# Side-chain substitutions in a minibinder against a bacterial protein

The target was a bacterial pyridoxamine 5'-phosphate oxidase N-terminal domain-containing protein.

Target sequence: MDENIGQKIRALVREQFTCVLATASENRPHCSLMAYATNSSCDEIYLMTLTESRKYKNMCENPAVSLLIDTRRDRLKSDYAGTMALTVSGRFDKIIDDAEKERIRKELSRKHPGLKDFFLNPKLEPVKIIIESYLLLEGPVRAHYKTISEL

Starting binder sequence: QSPRSLAFARAFELAVRIQSLTALERDGKLTDEDRREKEEAQREIEKVPFVSSRQLILLMNIVS

Backbone model:
């Protein structure tokens, strides 16, 4: 049996729209429900936030982040056997280049056209997460760990 | 500026204000006047046209 776990992971990241972002500072975690986008190789995650937000302050103090992407909303029945949950481990990488910020804003707007007018607000800062690894859990017992280099 | 564009800008301003007042509340610094202002903003943001509940949920998380 040939399971292309890397293709499942990339498909999941491309097809889902929201994630739970976990950030932390001084051993105090913070979770946010975030609209996200990714690049073509699925090795970066893009978000928008206020620089005054708790998540942004946390990431500036501690760039280590985790994201959860799952399919619980895609299930019409509560059948856990088909549920997928993806833990993404990564690092906040502050964007300096204004052209890169604009490309990320456009990518987020393309994936989330209903949020486009919010993403145009100059008070928002684009956020880039460099992905380091994935842990894919499929159904009740299957677990697959992949580093970004293995994809 | 279109009515939709003005509504989205209004929702954004209200969301930022609600978040700012919520932060004061967590710090124990919310005055009675601030509480009234927060409650009014929460009522007003739900009345903003063109913006769905899902868009508001995501907006509040963006600003928090």
């Amino acid at each position: 049996m040939d399971e292309n776990i890397g293709q499942k992971i990339r498909a999941l990241v491309r097809e889902q729209f929201t994630c739970v972002l976990a950030t932390a500072s001084e051993n105090r975690p913070h979770c946010s429900l975030m609209a996200y986008a990714t690049n073509s190789s699925c090795d970066e995650i893009y978000l928008m936030t206020l620089t005054e937000s708790r998540k942004y302050k946390n990431m500036c103090e501690n760039p280590a982040v985790s994201l959860l992407i799952d399919t619980r909303r895609d299930r019409l029945k509560s059948d856990y056997a088909g549920t997928m949950a993806l833990t993404v481990s990564g690092r906040f990488d502050k964007i300096i280049d204004d052209a890169e910020k604009e490309r990320i804003r456009k990518e987020l707007s393309r994936k989330h056209p209903g949020l486009k007018d919010f993403f145009l607000n100059p008070k928002l800062e684009p956020v880039k997460i460099i992905i380091e690894s994935y842990l894919l859990l499929e159904g009740p017992v299957r677990a697959h760990y992949k580093t970004i280099s293995e994809l | 500026q279109s009515p939709r564009s003005l509504a989205f800008a209004r929702a954004f301003e209200l969301a930022v204000r609600i978040q700012s007042l919520t932060a004061l509340e967590r710090d124990g610094k919310l005055t009675d006047e601030d509480r009234r202002e927060k409650e009014e903003a929460q009522r007003e943001i739900e009345k903003v046209p063109f913006v769905s509940s899902r868009q508001l949920i995501l907006l509040m998380n963006i600003v928090s």

All structures and binding outcomes described here were computed, and none was measured.

## The first helix and the tail

The first mutant changed the binder's valine 16 to isoleucine and serine 64 to glutamate. Val16, in the first helix, had no steady contact, while the terminal Ser64 made a main-chain hydrogen bond with the target's Arg54. Incorporating both was predicted to leave affinity about unchanged, so the starting design remained the baseline. Ile16 reached the target's Leu50, and Glu64 kept the hydrogen bond, which needs no particular side chain.

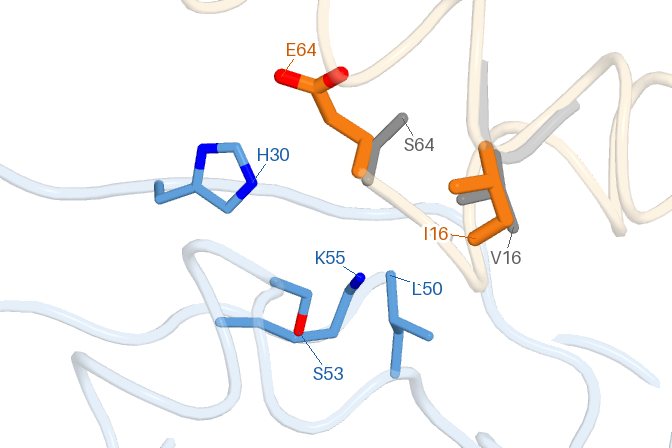
Serine 64 to glutamate and valine 16 to isoleucine near the target's His30, Leu50, Ser53 and Lys55, with old side chains gray, new ones orange and target residues blue. These views use one predicted model apiece and draw its polar contacts as dashes; the text goes by what most predictions agree on, which may be fewer bonds.

Next came arginine 4 to glutamate and phenylalanine 8 to aspartate. Arg4 had grazed the target's Asp117, and Phe8 had rested against both Asp117 and Phe118. With these substitutions, the modelled binder gripped far worse. No reliable pose emerged, but placing two acids near Asp117 while removing an aromatic ring was plausibly costly.

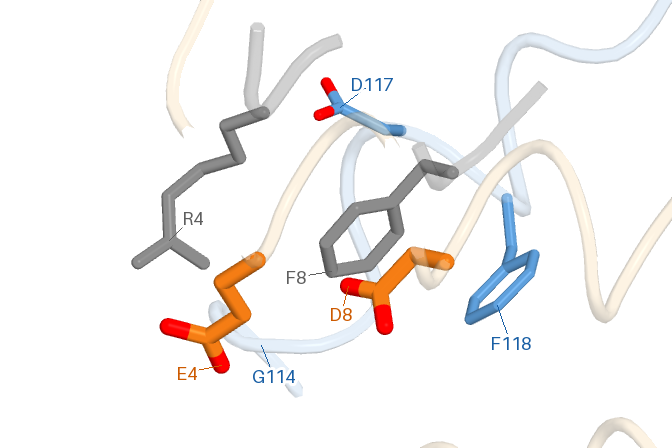
Phenylalanine 8 to aspartate and arginine 4 to glutamate, with the target's Gly114, Asp117 and Phe118.

A helical turn along, phenylalanine 12 was changed to tryptophan. The original ring lay against the target's Phe118, Asn121, Lys123 and Leu124. The computed verdict was strongly detrimental. The mutant could not be placed confidently, perhaps because the larger indole did not fit among those residues.

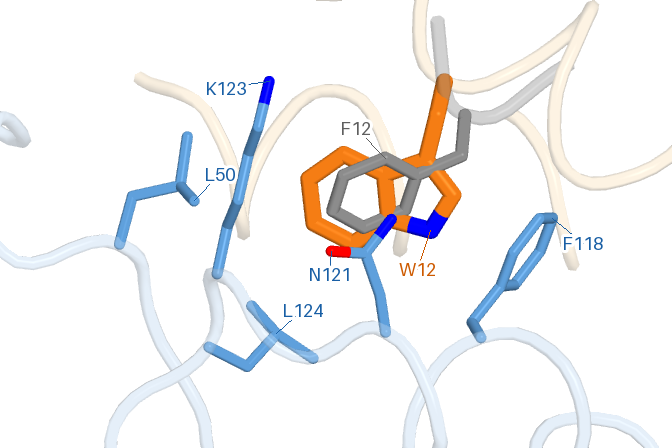
Phenylalanine 12 to tryptophan, with the target's Leu50, Phe118, Asn121, Lys123 and Leu124.

Arginine 26 to histidine was paired with serine 64 to alanine. Arg26 sat near the like charge of the target's Arg54, whose backbone Ser64 bonded. Predicted affinity came out even with the baseline, which stayed in place. His26 only brushed Arg54 and Ala64 kept the backbone bond, so the repulsion had probably mattered little.

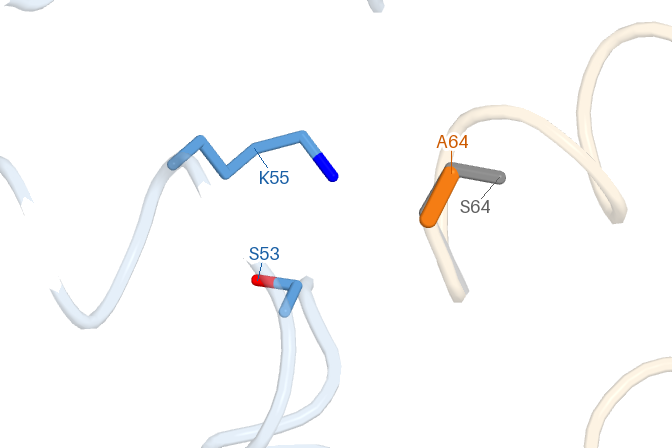
Serine 64 to alanine, with the target's Ser53 and Lys55.

## The first and third helices around the target's Phe118

Another mutant combined phenylalanine 12 to asparagine with leucine 59 to arginine, in the third helix. Both original side chains leaned on the target's Phe118. Relative to the baseline, it was expected to bind far worse. There was no trustworthy pose; polar and charged groups probably made poor partners for that ring, though their effects could not be separated.

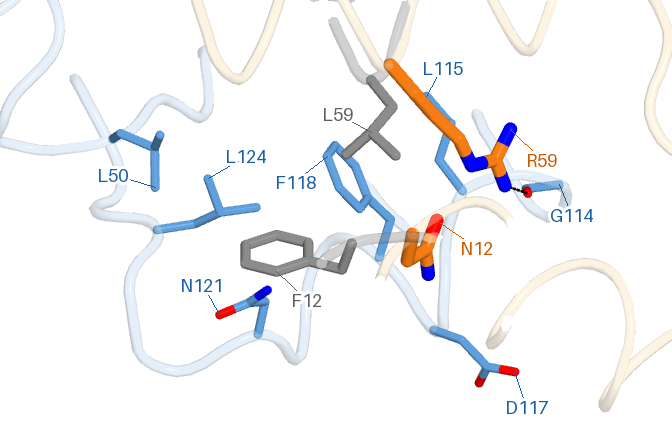
Phenylalanine 12 to asparagine and leucine 59 to arginine, with target residues including Leu115, Phe118, Asn121 and Leu124.

Phenylalanine 12 to valine then accompanied asparagine 61 to glycine. Phe12 spanned the target's Phe118, Asn121, Lys123 and Leu124. Asn61 touched the target's Leu33 and hydrogen-bonded to its backbone, while its own backbone bonded to the target's Lys55. The pair was predicted to boost affinity, and this mutant became the baseline.

Val12 retained only Phe118 and Asn121, and Gly61 only the Lys55 bond. Elsewhere on the binder, Val16 gained the target's Leu50, and Gln55 gained Phe118 as Ala11 lost it. Smaller side chains may have let the helices settle differently, but neither substitution could be credited alone.

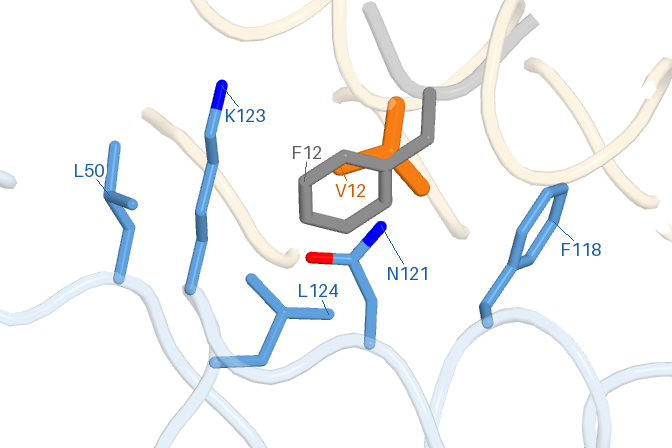
Phenylalanine 12 to valine, with the target's Leu50, Phe118, Asn121, Lys123 and Leu124.

Arginine 4 to methionine was tried with leucine 58 to phenylalanine. In the new baseline, Arg4 formed a salt bridge with the target's Asp117, and Leu58 nestled against the target's Leu33 and Leu115. The modelled grip was worse. Met4 made no steady contact, whereas Phe58 additionally reached the target's Thr18, Met34 and Ala35. Either the lost salt bridge or crowding by the ring could have outweighed that wider contact.

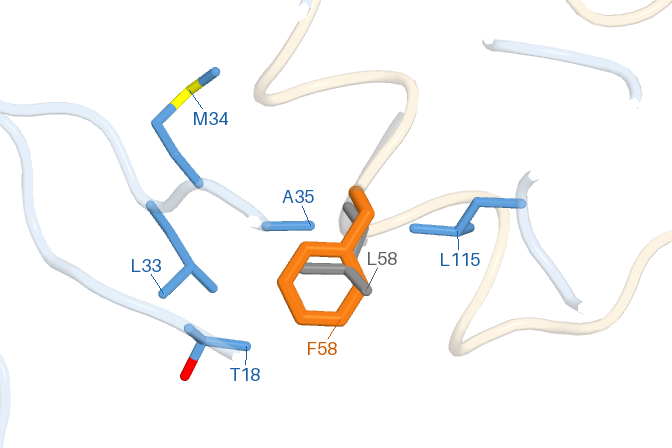
Leucine 58 to phenylalanine, with the target's Thr18, Leu33, Met34, Ala35 and Leu115.

Phenylalanine 8 to lysine came with glutamine 55 to valine. Phe8 covered the target's Asp117 and Phe118, while Gln55 touched Leu115 and Phe118 and hydrogen-bonded to the backbone of Gly114. The predicted effect was severely detrimental. Lys8 formed a salt bridge with Asp117, but the binder's Arg4 lost its own, and Val55 could not bond to Gly114. The binder had apparently given up a ring and a hydrogen bond for no net gain in charge pairing.

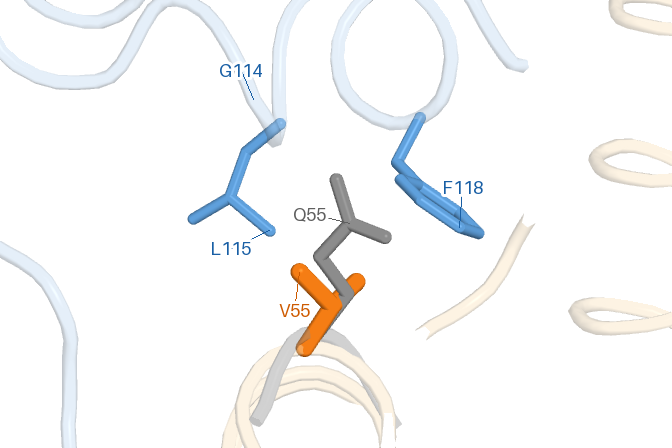
Glutamine 55 to valine, with the target's Gly114, Leu115 and Phe118.

Phenylalanine 8 to leucine was combined with serine 64 to glutamate. Phe8 had its usual target partners, Asp117 and Phe118, while Ser64 now only skimmed the target's His30 and residues 53 to 55. Computed affinity came out behind the baseline. Leu8 kept both partners, and Glu64 restored the backbone bond to Arg54. Since Glu64 had been tolerated in an earlier pair, the missing ring was the likelier cause.

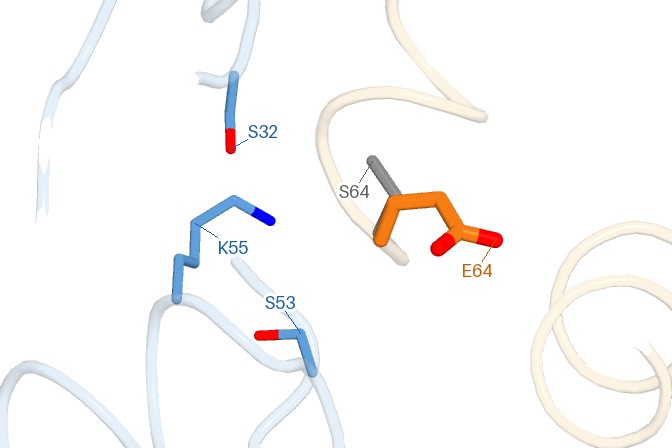
Serine 64 to glutamate, with the target's Ser32, Ser53 and Lys55.

Phenylalanine 8 to valine, made alone, again altered the side chain lying over the target's Asp117 and Phe118. This mutant was expected to bind worse than the baseline. Val8 still touched both, but the binder's Arg4 lost its salt bridge and Val12 lost Phe118. The broad phenyl ring therefore seemed to help seat its neighbours as well.

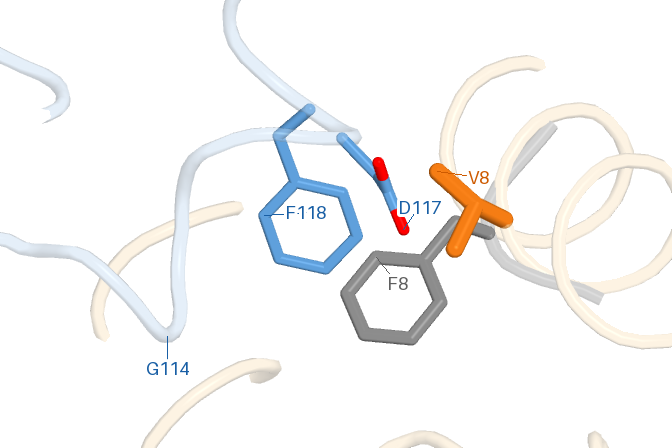
Phenylalanine 8 to valine, with the target's Gly114, Asp117 and Phe118.

## The C-terminal end and its neighbours

The next mutant changed the binder's serine 53 to aspartate and isoleucine 62 to methionine. Ser53 had no steady partner. Ile62 sat against the target's Met48, Thr49 and Leu124, with backbone hydrogen bonds to Thr49, Leu50 and Lys55. Together the substitutions were predicted to reduce affinity sharply.

Asp53 paired with the target's Arg73, while Met62 touched Leu50 and Phe118 and made none of those backbone bonds. The binder's Arg4 salt bridge and Gln55 hydrogen bond also vanished. The new charge pair may have pulled the binder out of position, although either substitution could have been responsible.

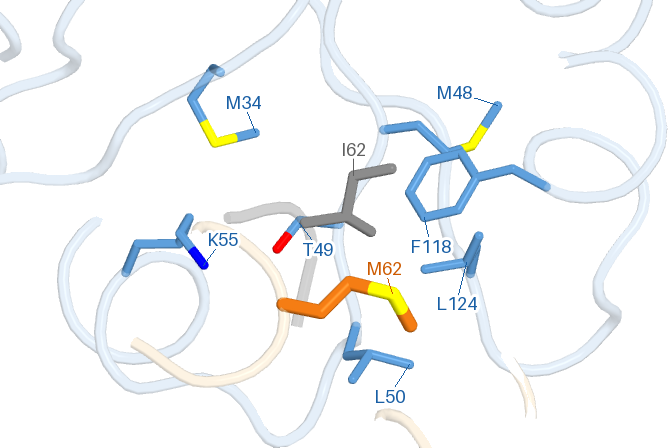
Isoleucine 62 to methionine, with target residues including Met48, Thr49, Leu50, Phe118 and Leu124.

Glutamate 13 to aspartate was joined by serine 64 to leucine. Glu13 lacked a steady contact, and Ser64 lay loosely by the target's His30 and residues 53 to 55. With both, the modelled binder gripped better and became the baseline.

Asp13 formed a salt bridge with the target's Lys123, and Leu64 made the backbone bond to Arg54. The binder's Gln19 gained the target's Glu52, and Ile62 gained Phe119 while losing its bond to Thr49. The shorter acid may have presented its charge better, but the two contributions were not isolated.

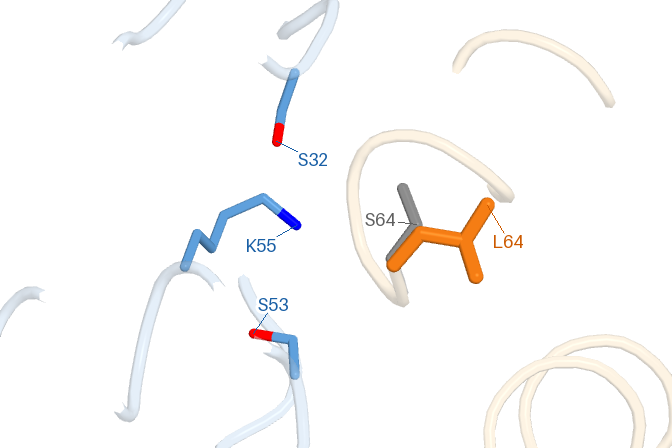
Serine 64 to leucine, with the target's Ser32, Ser53 and Lys55.

Valine 63 to arginine replaced a side chain that abutted the target's Leu50. The computed verdict was heavily detrimental. No convincing pose was found, probably because a long, charged residue suited this nonpolar contact poorly.

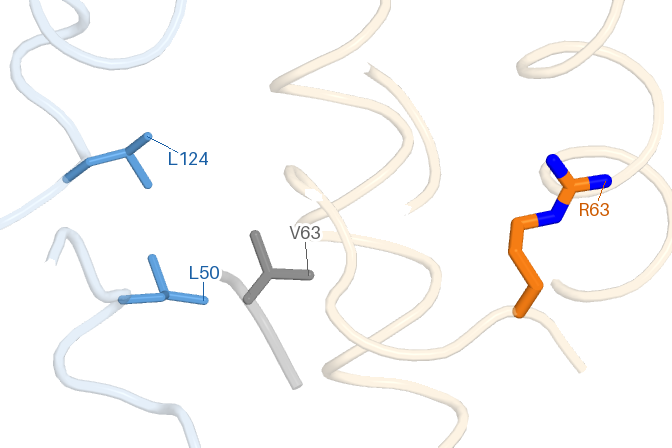
Valine 63 to arginine, laid onto the earlier design's pose, with the target's Leu50 and Leu124.

## The Phe118 patch and the third helix

Leucine 59 to tyrosine changed a residue whose one target partner was Phe118. Predicted affinity came out far behind the baseline. The pose was uncertain, though a rigid ring with a polar hydroxyl may have been hard to accommodate where leucine fitted.

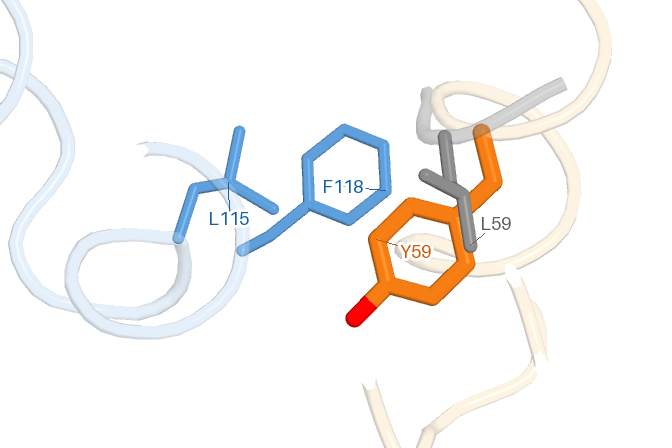
Leucine 59 to tyrosine, with the target's Leu115 and Phe118.

Valine 12 to phenylalanine restored the starting residue where valine touched the target's Phe118 and Asn121. The mutant was expected to bind about as well as the baseline, which was retained. Phe12 regained Lys123 and Leu124, but the binder's Asp13 lost its salt bridge and Gln19 lost Glu52, possibly cancelling the gain. This hinted that Gly61 had driven the earlier improvement, although the background had since changed.

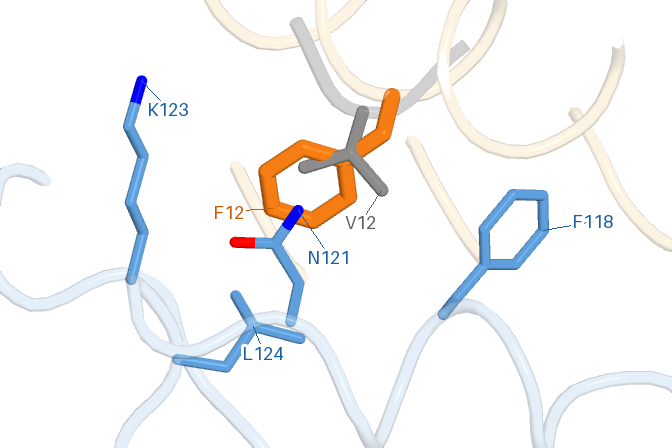
Valine 12 to phenylalanine, with the target's Phe118, Asn121, Lys123 and Leu124.

Leucine 59 to valine revisited the contact with the target's Phe118. Incorporating it was predicted to reduce affinity greatly. Val59 still touched the ring and the binder's Val51 joined it, while Gln19 lost the target's Glu52. Those shifts hardly explained so large a loss. Taken with tyrosine, the result suggested that leucine's exact shape mattered, and valine is also less comfortable in a helix.

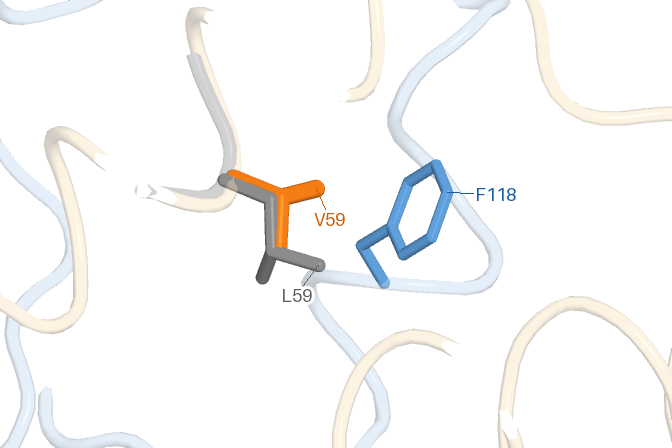
Leucine 59 to valine, with the target's Phe118.

Glutamine 55 to arginine was paired with leucine 64 to aspartate. Gln55 bonded to the target's Gly114 backbone and touched Leu115 and Phe118, while Leu64 held the backbone of Arg54. The modelled grip was far worse.

Arg55 preserved the glutamine's contacts, and Asp64 kept the backbone bond and added a hydrogen bond to the target's His30. The binder's Gln19 lost Glu52, and Ile62 traded Phe119 for a bond to Thr49. The contacts gave no clear explanation, though partly burying new charges may have been expensive.

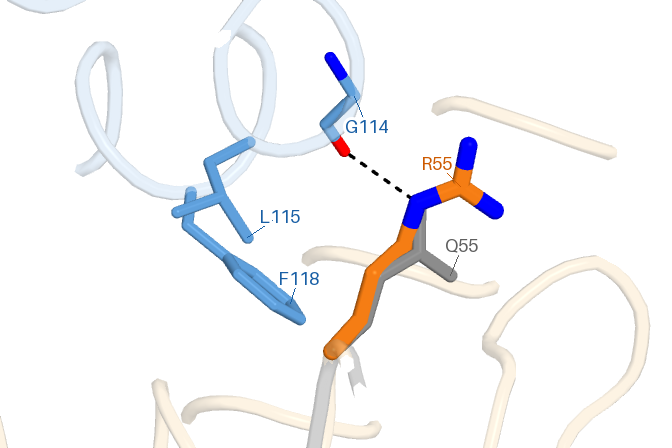
Glutamine 55 to arginine, with the target's Gly114, Leu115 and Phe118.

Isoleucine 62 to methionine was then made alone. Ile62 touched the target's Met48, Thr49, Phe119 and Leu124, with backbone bonds to Leu50 and Lys55. The computed verdict was beneficial, and the substitution was kept.

Met62 lay against Met48, Phe118 and Phe119 and retained the Leu50 bond, though not the Lys55 one, while the binder's Val12 gained the target's Lys123. The flexible, unbranched chain probably fitted the aromatic pair better. This cast suspicion on Asp53 in the earlier double mutant, although that had been built on a different baseline.

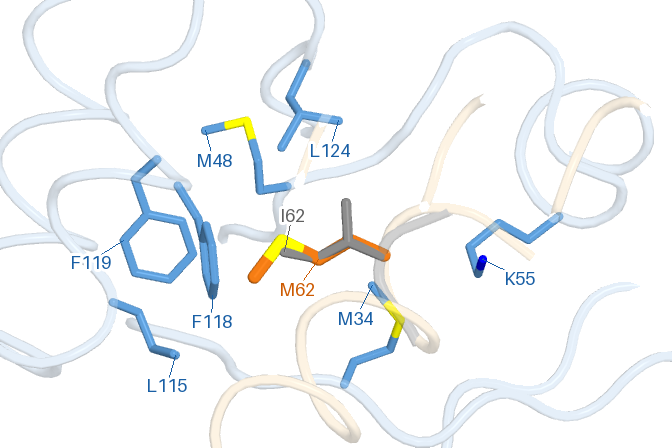
Isoleucine 62 to methionine, with target residues including Met48, Leu115, Phe118, Phe119 and Leu124.

## What the target wants from a binder

That last mutant was the best design, with a confidently modelled interface and far better predicted binding than the start. It carried phenylalanine 12 to valine, glutamate 13 to aspartate, asparagine 61 to glycine, isoleucine 62 to methionine and serine 64 to leucine.

Final binder sequence: QSPRSLAFARAVDLAVRIQSLTALERDGKLTDEDRREKEEAQREIEKVPFVSSRQLILLMGMVL

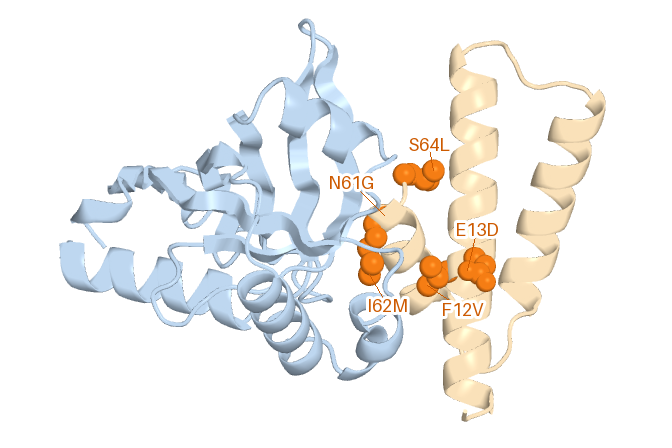
The final complex, with the target pale blue, the binder pale orange and side chains that differ from the start as orange spheres.

The predictions favored a closely fitted nonpolar cluster around the target's Phe118. On the binder, that meant phenylalanine at 8, valine or phenylalanine at 12, leucine at 59 and methionine at 62. Beside these, Leu58 met the target's Leu33 and Leu115, and Val63 met Leu50.

Around the edge, the favored design paired its Arg4 with the target's Asp117, Asp13 with Lys123, and Gln55 with the Gly114 backbone, though none was tested alone. Its C-terminal end, with glycine at 61, held the target's Leu50, Arg54 and Lys55 through main-chain bonds, and position 64 appeared to tolerate several side chains.

The predictions argued against tryptophan at 12, smaller side chains at 8, tyrosine or valine at 59, and arginine at 63. Mutants that put charges at 8, 53, 55 or 59 also fared badly, always alongside a second substitution. Extra contacts or a new salt bridge did not reliably improve predicted binding, and preserving the fit around Phe118 seemed to matter more.